The target was a response regulator from Cyanobacteriota, with the sequence: MTANRILLIHKEPNIREIIQACLTDLGGWNVRSVSSSLEGLRQASLDRPDAIILEFCLNEIDGLLFVKHLKKQPETEKIPVVLLALRSKWVDFQHIWFQRYQLQVVILNPIDPVMLTVQIANVLGWKINSEIDRKDDLYC

The starting nanobody, numbered sequentially along its chain, was: QVQLVESGGGLVQVGGSLRLSCVVSGSFSDDAHMGWYRQAPGKRREMVADILEDGKTAYAGSVKGRFTISRDNAKKTSYLQMNNVKPEDTGVYYCRLLDDDIYWGQGTQVTVSS

Here is the predicted structure of the unmutated complex.
Amino acid sequence: MTANRILLIHKEPNIREIIQACLTDLGGWNVRSVSSSLEGLRQASLDRPDAIILEFCLNEIDGLLFVKHLKKQPETEKIPVVLLALRSKWVDFQHIWFQRYQLQVVILNPIDPVMLTVQIANVLGWKINSEIDRKDDLYC
Amino acid sequence: QVQLVESGGGLVQVGGSLRLSCVVSGSFSDDAHMGWYRQAPGKRREMVADILEDGKTAYAGSVKGRFTISRDNAKKTSYLQMNNVKPEDTGVYYCRLLDDDIYWGQGTQVTVSS
């Protein structure tokens, strides 16, 4: 069985490395990461990942352009996109883009490796492997 | 070839109103999105309002209920109606077209005096 492939797009290198490690180690997924939306669009067209995880910032318009281009290209338009958003930056944003492009949102507050992995698996409809280890710890 | 020209900026008293216009010259697709951003001195450019081709709108929380974005596709124009302005609304306002690329206007200054 081939592990699901994720393209992670996140500008902050320390956070990008943490998220990549969490999804690889706890999710068992094959994660490639890039630091810019332009490189992300190129990689999505070449590698055709099973899902794209995109850092979303209200004040950084490159992410919106990326989503628009991705959804207009036949080879990538059906790849599910999950937006990572910080709760503090989310307060001022309306969800018209999520409806227009059928995007899923995961809120970071703060980074919780188990919660992040579970939430991403849930919105993508993928198997959840980390639940067993964490629930045993909590009840034991 | 696409160019955006803002107009309507200027001095306005606290609590007053101002209407910004952005005319787009050149060709753009029928699914292009329009928006308004602003930048105060020493701060990053921030979103104020977005409007999609079908008329759906989004606003920053700091302007919701006071500002209204609209568009006239026949005139290739977006409008930002600014009501009940506050000192923190002072800045350079940029219109934006999101089409095959990101296009910005040159900006128009809005100054709110107390």

All structures and effects on binding were computed rather than measured.

The first round mutated binder Asp31 to Leu and Asp100 to Tyr. Asp31, in CDR1, had formed salt bridges with target Lys68 and Lys72, and Asp100, in CDR3, a backbone hydrogen bond with target His69. The pair was predicted to be strongly deleterious. No reliable complex emerged, possibly because leucine could not complement the lysines' charge.

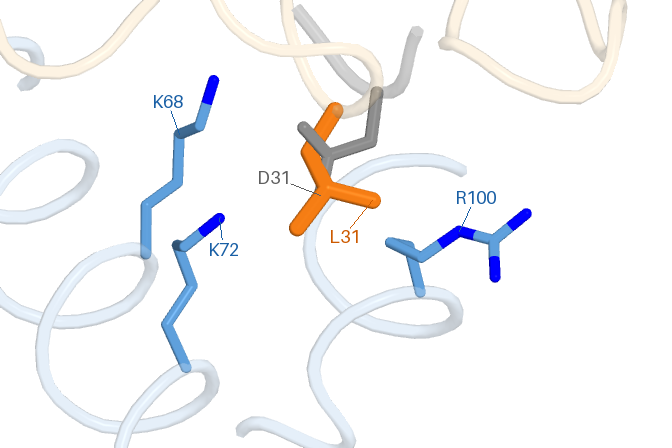
Binder Asp31 (gray) to Leu (orange), with target Lys68, Lys72 and Arg100 (blue). The close-ups each come from a single predicted structure, whose polar contacts are dashed; some don't hold up in repeat predictions, and the text doesn't count them.

Next, binder Tyr59 was changed to Trp and Leu98 to Tyr. Tyr59 in CDR2 had only grazed target Asp92 and Phe93, whereas Leu98 in CDR3 lay against target Ile61, Leu64, Leu65, Lys68 and Trp97. The predicted effect was severely deleterious. The binder could not be placed with confidence; a larger, hydroxyl-bearing ring may have fitted poorly into the mostly nonpolar site of Leu98.

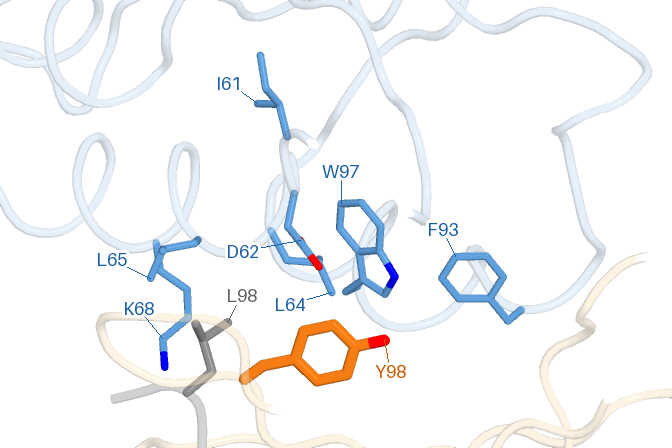
Binder Leu98 to Tyr, among target Ile61, Leu64, Leu65, Lys68 and Trp97.

The third round combined binder Ala58 to Thr, Arg96 to Met and Asp100 to Asn, replacing residues that had contacted target Ile96, Ile61 and His69, respectively. This was predicted to be deleterious. With the pose uncertain, no contact explained the result, although a branched threonine might have crowded target Ile96.

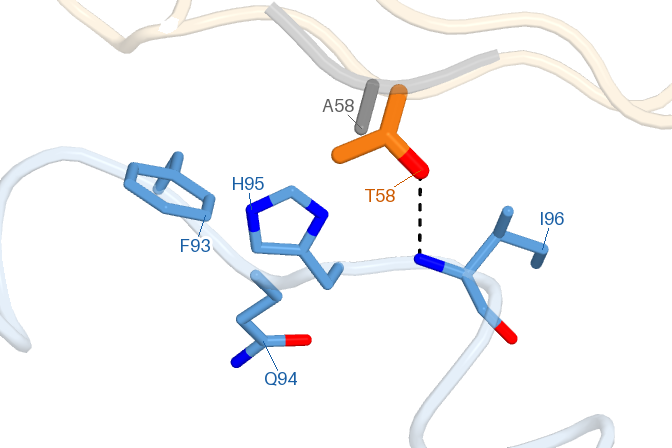
Binder Ala58 to Thr, near target Phe93 and Ile96.

Binder Leu98 to Tyr, at the site around target Leu64 and Leu65, was then paired with Asp50 to Phe, which replaced a CDR2 residue hydrogen-bonded to target Trp97. The combination was predicted to be deleterious and yielded no dependable pose. Two added aromatic rings may have been too bulky for this surface.

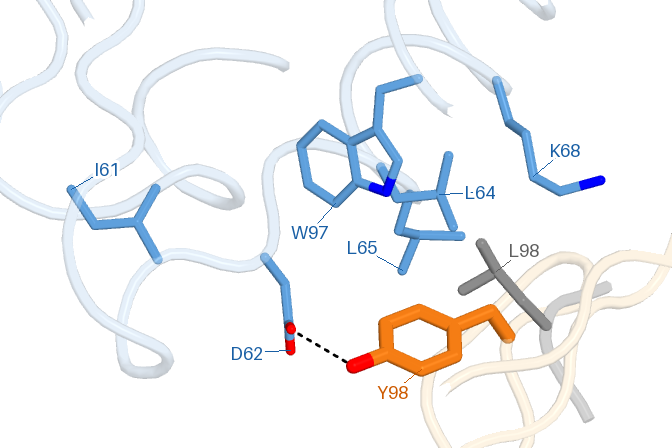
Binder Leu98 to Tyr, with target Ile61, Leu64, Leu65 and Trp97.

The fifth round mutated binder Asp31 to Glu, Leu98 to Tyr and Ile102 to Tyr. Asp31 had paired with target Lys68 and Lys72, and both CDR3 residues had rested on target Ile61 and Leu65. A strongly deleterious effect was predicted, and the binding mode was unresolved. Since glutamate preserved the charge, the tyrosines were plausible causes, but none of the mutations was tested alone.

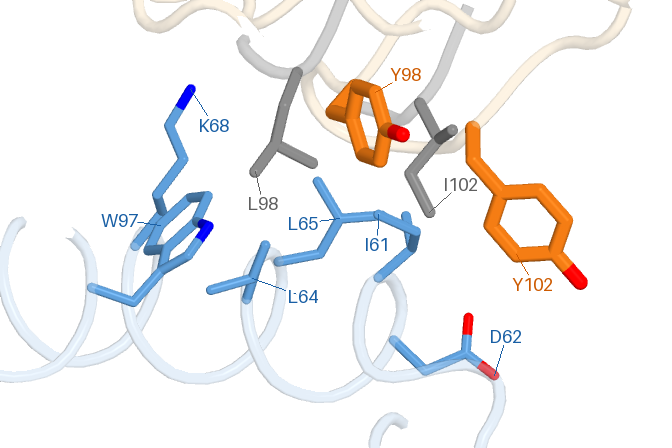
Binder Leu98 to Tyr and Ile102 to Tyr, beside target Ile61, Leu64 and Leu65.

In the sixth round, binder Ala58 was mutated to Asn, Asp99 to Tyr and Asp100 to His. Ala58 had sat against target Ile96, Asp99 had brushed target Leu65 and Lys68, and Asp100 had bonded to target His69. The set was predicted to be highly deleterious. No credible pose remained, perhaps because CDR3 lost negative charge near the target's lysines, or because position 58 grew larger.

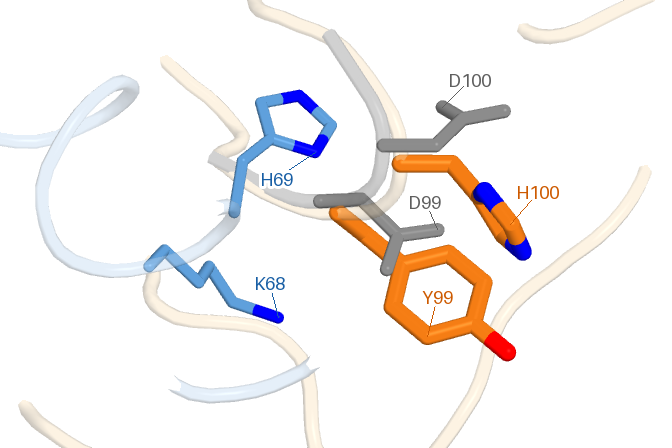
Binder Asp99 to Tyr and Asp100 to His, superimposed on the parent pose, with target Lys68 and His69.

Binder Asp31 to His and Asp101 to Gln followed. The former aspartate had bridged target Lys68 and Lys72, while the latter had scarcely reached target Leu65. These mutations were predicted to be strongly deleterious, leaving the complex poorly defined. Histidine, being largely uncharged, would probably not have sustained the salt bridges.

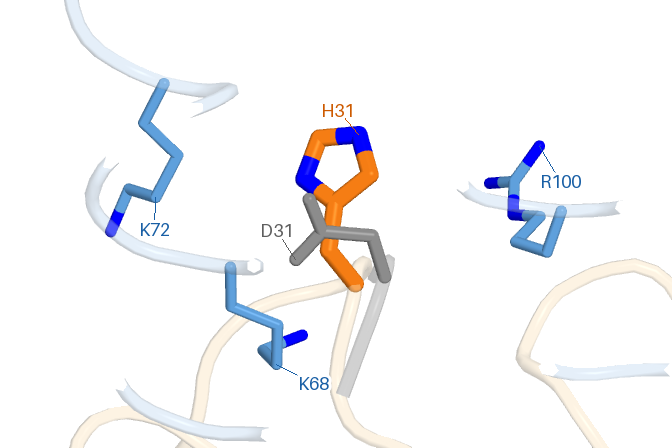
Binder Asp31 to His, with target Lys68, Lys72 and Arg100.

The eighth round changed binder Asp50 to Val and Tyr59 to Met. Asp50 had hydrogen-bonded to target Trp97, and Tyr59 had skirted target Asp92 and Phe93. The pair was predicted to be beneficial, and the variant replaced the starting design as the parent sequence. Val50 made nonpolar contact with target Ile96 and Trp97, while Met59 only grazed target Phe93. Hydrophobic packing may have compensated for the lost hydrogen bond, although the gain could equally have come from position 59.

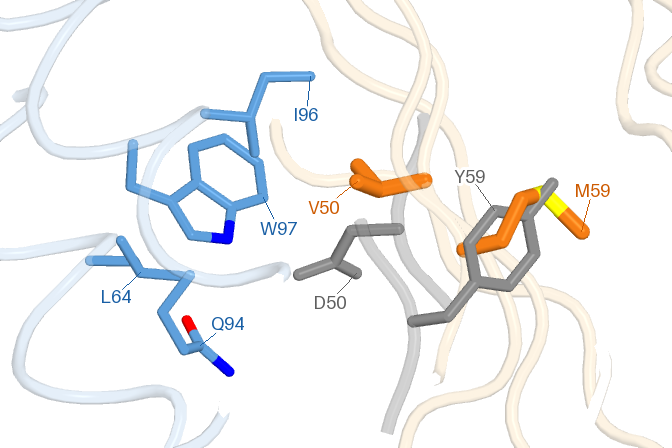
Binder Asp50 to Val and Tyr59 to Met, with target Ile96 and Trp97.

This parent received Ser29 to Thr, Glu53 to Leu and Asp100 to Ser. Binder Ser29 had lain at the edge of target Lys68 and Lys72, Glu53 had formed a salt bridge with target Arg100, and Asp100 had bonded to target His69. The prediction was strongly deleterious, with no trustworthy pose. Removing acidic groups beside basic target residues was a possible cause.

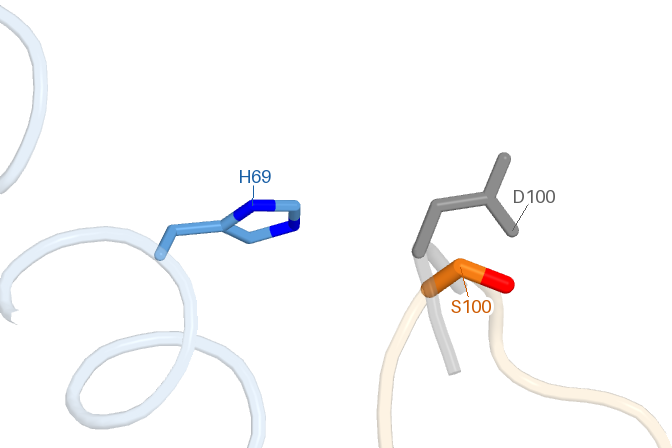
Binder Asp100 to Ser, superimposed on the parent pose, with target His69.

The tenth round mutated binder Val50 to Asp, Thr57 to Tyr and Arg96 to Ser. Val50 had packed against target Ile96 and Trp97; Thr57 had made marginal contact with target Ile96, as had Arg96 with target Ile61 and Trp97. Predicted to be beneficial, all three entered the parent sequence. Asp50 regained its hydrogen bond to target Trp97 and also packed against it, Tyr57 stayed peripheral, and Ser96 had no persistent contact. Binder Met47 took over from His33 and Leu52 against target Trp97, and binder Asp54 gained a salt bridge with target Arg100. The benefit may have reflected this wider rearrangement, so neither valine nor aspartate was established as preferable at position 50.

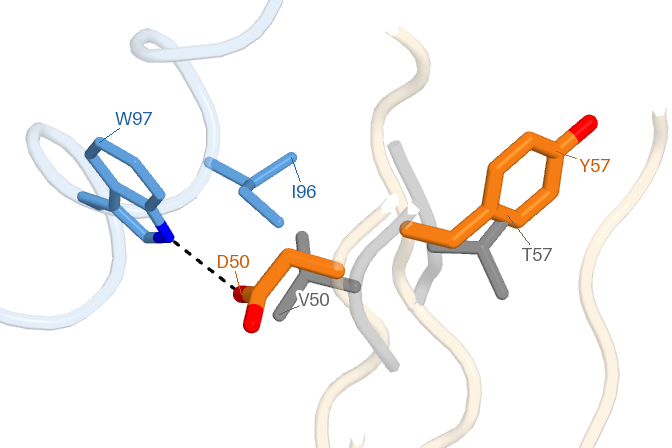
Binder Val50 to Asp and Thr57 to Tyr, with target Ile96 and Trp97.

Binder Asp31 to His, Leu52 to Ser and Ala58 to Tyr were introduced next. Asp31 had paired with target Lys68 and Lys72, Leu52 had leaned on target Ile96 and Arg100, and Ala58 on target Phe93 and Ile96. Together they were predicted to be severely deleterious. No convincing complex formed, and lost charge, lost packing or crowding at position 58 could each have contributed.

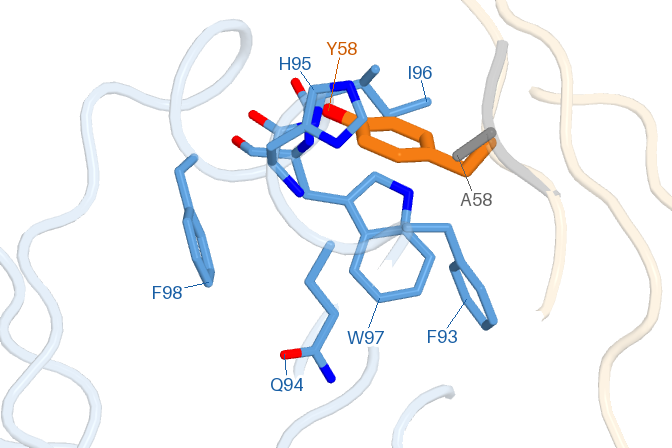
Binder Ala58 to Tyr, superimposed on the parent pose, with target Phe93, Ile96 and Trp97.

The twelfth round changed binder Leu98 to Thr and Asp99 to Arg. In this parent, Leu98 had contacted target Leu64, Leu65 and Lys68, and Asp99 had formed a salt bridge with that lysine. A strongly deleterious outcome was predicted. Thr98 retained target Leu65 and Lys68 but no longer reached Leu64, and Arg99 made only glancing contacts. Reduced hydrophobic burial and a charge reversal beside the lysine were both likely factors.

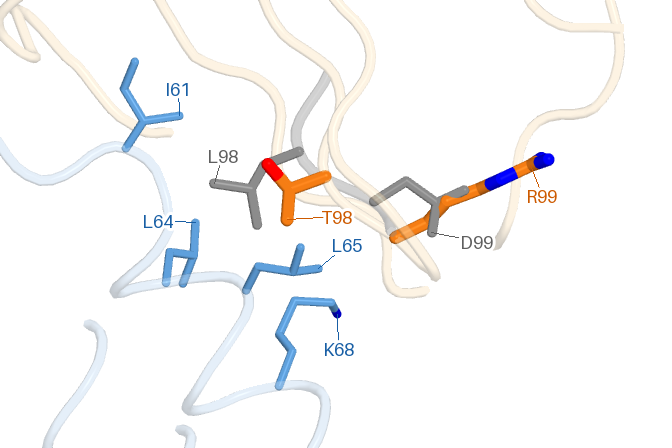
Binder Leu98 to Thr and Asp99 to Arg, with target Leu64, Leu65 and Lys68.

In CDR2, Glu53 was then mutated to Asp and Tyr57 to Arg. Glu53 had paired with target Arg100, and Tyr57 had lightly touched target Ile96. The mutations were predicted to be beneficial and were carried into the parent sequence. Asp53 kept the salt bridge, while Arg57 only skimmed target His95 and Ile96. Elsewhere, binder Asp31 gained a backbone hydrogen bond to target Lys68, Met47 reached target Glu60, and the packing of Asp50 moved from target Trp97 to Phe93. The mutated residues' own contacts did not explain the gain, which may have arisen from a small shift in seating.

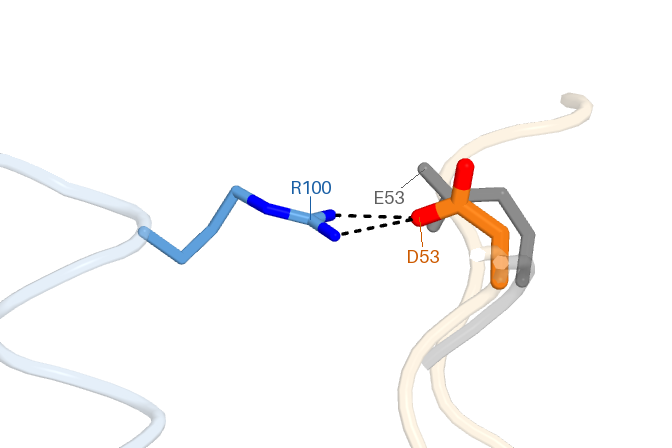
Binder Glu53 to Asp, with target Arg100.

The fourteenth round combined binder His33 to Trp and Ala58 to Val. His33 in CDR1 had lain against target Leu64 and Tyr101, hydrogen-bonding to the latter, and Ala58 against target Phe93 and Ile96. This pair was predicted to be highly deleterious. The binder's placement became uncertain, suggesting that one or both sites lacked room for a larger side chain.

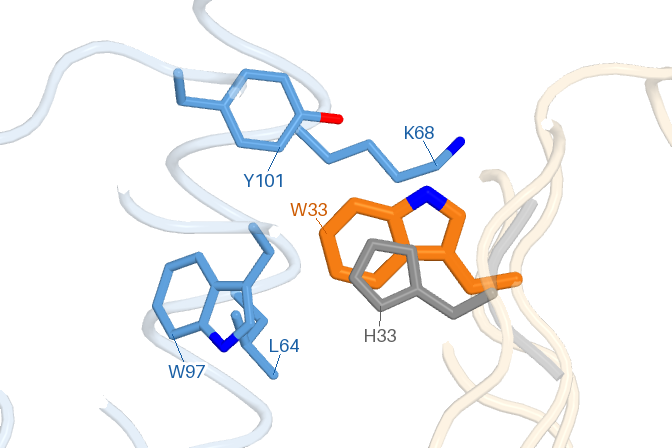
Binder His33 to Trp, with target Leu64, Lys68, Trp97 and Tyr101.

Binder Leu52 to Phe and Asp100 to Ile were then tested. Leu52 had rested on target Ile96 and Arg100, and Asp100 had made the backbone hydrogen bond to target His69. The predicted effect was strongly deleterious. Both replacements kept these contacts and Phe52 added target Trp97, but packing was lost between binder His33, Asp50 and Ala58 and target Leu64, Phe93 and Ile96, respectively. The ring may have displaced its neighbors, or the charge of Asp100 may have mattered independently of its backbone bond.

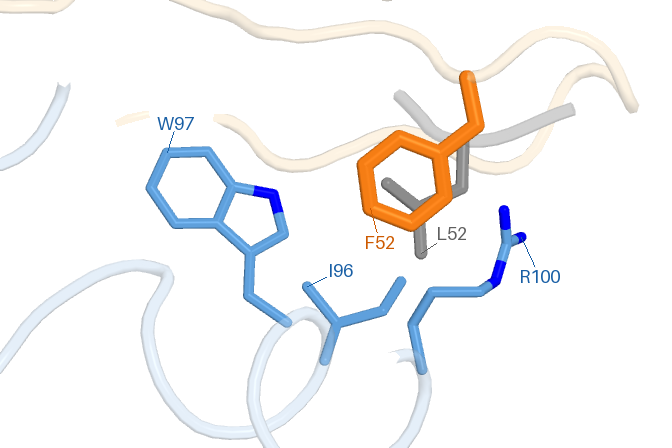
Binder Leu52 to Phe, with target Ile96, Trp97 and Arg100.

The best design came from the thirteenth round. Its net mutations, Glu53 to Asp, Thr57 to Arg, Tyr59 to Met and Arg96 to Ser, were together predicted to be strongly beneficial relative to the start. Its sequence was: QVQLVESGGGLVQVGGSLRLSCVVSGSFSDDAHMGWYRQAPGKRREMVADILDDGKRAMAGSVKGRFTISRDNAKKTSYLQMNNVKPEDTGVYYCSLLDDDIYWGQGTQVTVSS

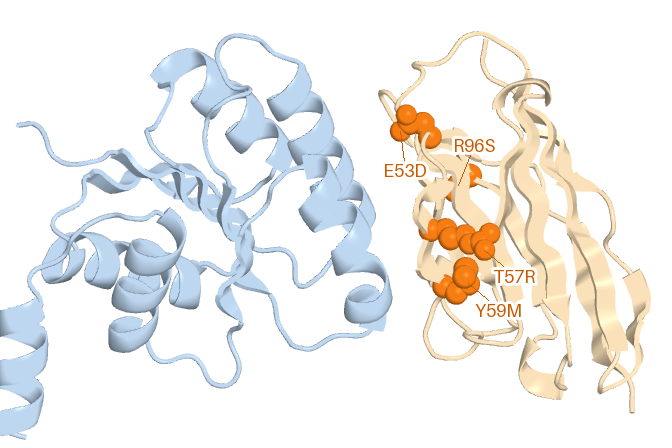
The final complex, with the target in pale blue, the binder in pale orange and side chains differing from the start as orange spheres.

Overall, the predictions favored compact side chains against the target's hydrophobic helical surface. Binder Leu98, supported by Tyr37, Ile102 and Trp104, covered the patch of target Ile61, Leu64 and Leu65, while binder Met47, Leu52 and Ala58 covered that of target Phe93, Ile96 and Trp97. Binder His33 and Asp50 supplied hydrogen bonds to target Tyr101 and Trp97, though valine was also accommodated at position 50. Around this core, the predictions favored acidic binder residues: Asp31 facing target Lys68 and Lys72, Asp53 and Asp54 facing target Arg100, and Asp100 beside target His69. They disfavored variants that enlarged binder positions 33, 52, 58 or 102, or replaced Leu98, Asp31, Asp99 or Asp100, whereas every beneficial round included a change at the peripheral position 57 or 59. Because mutations were always made in combination, these preferences at individual positions remained inferences.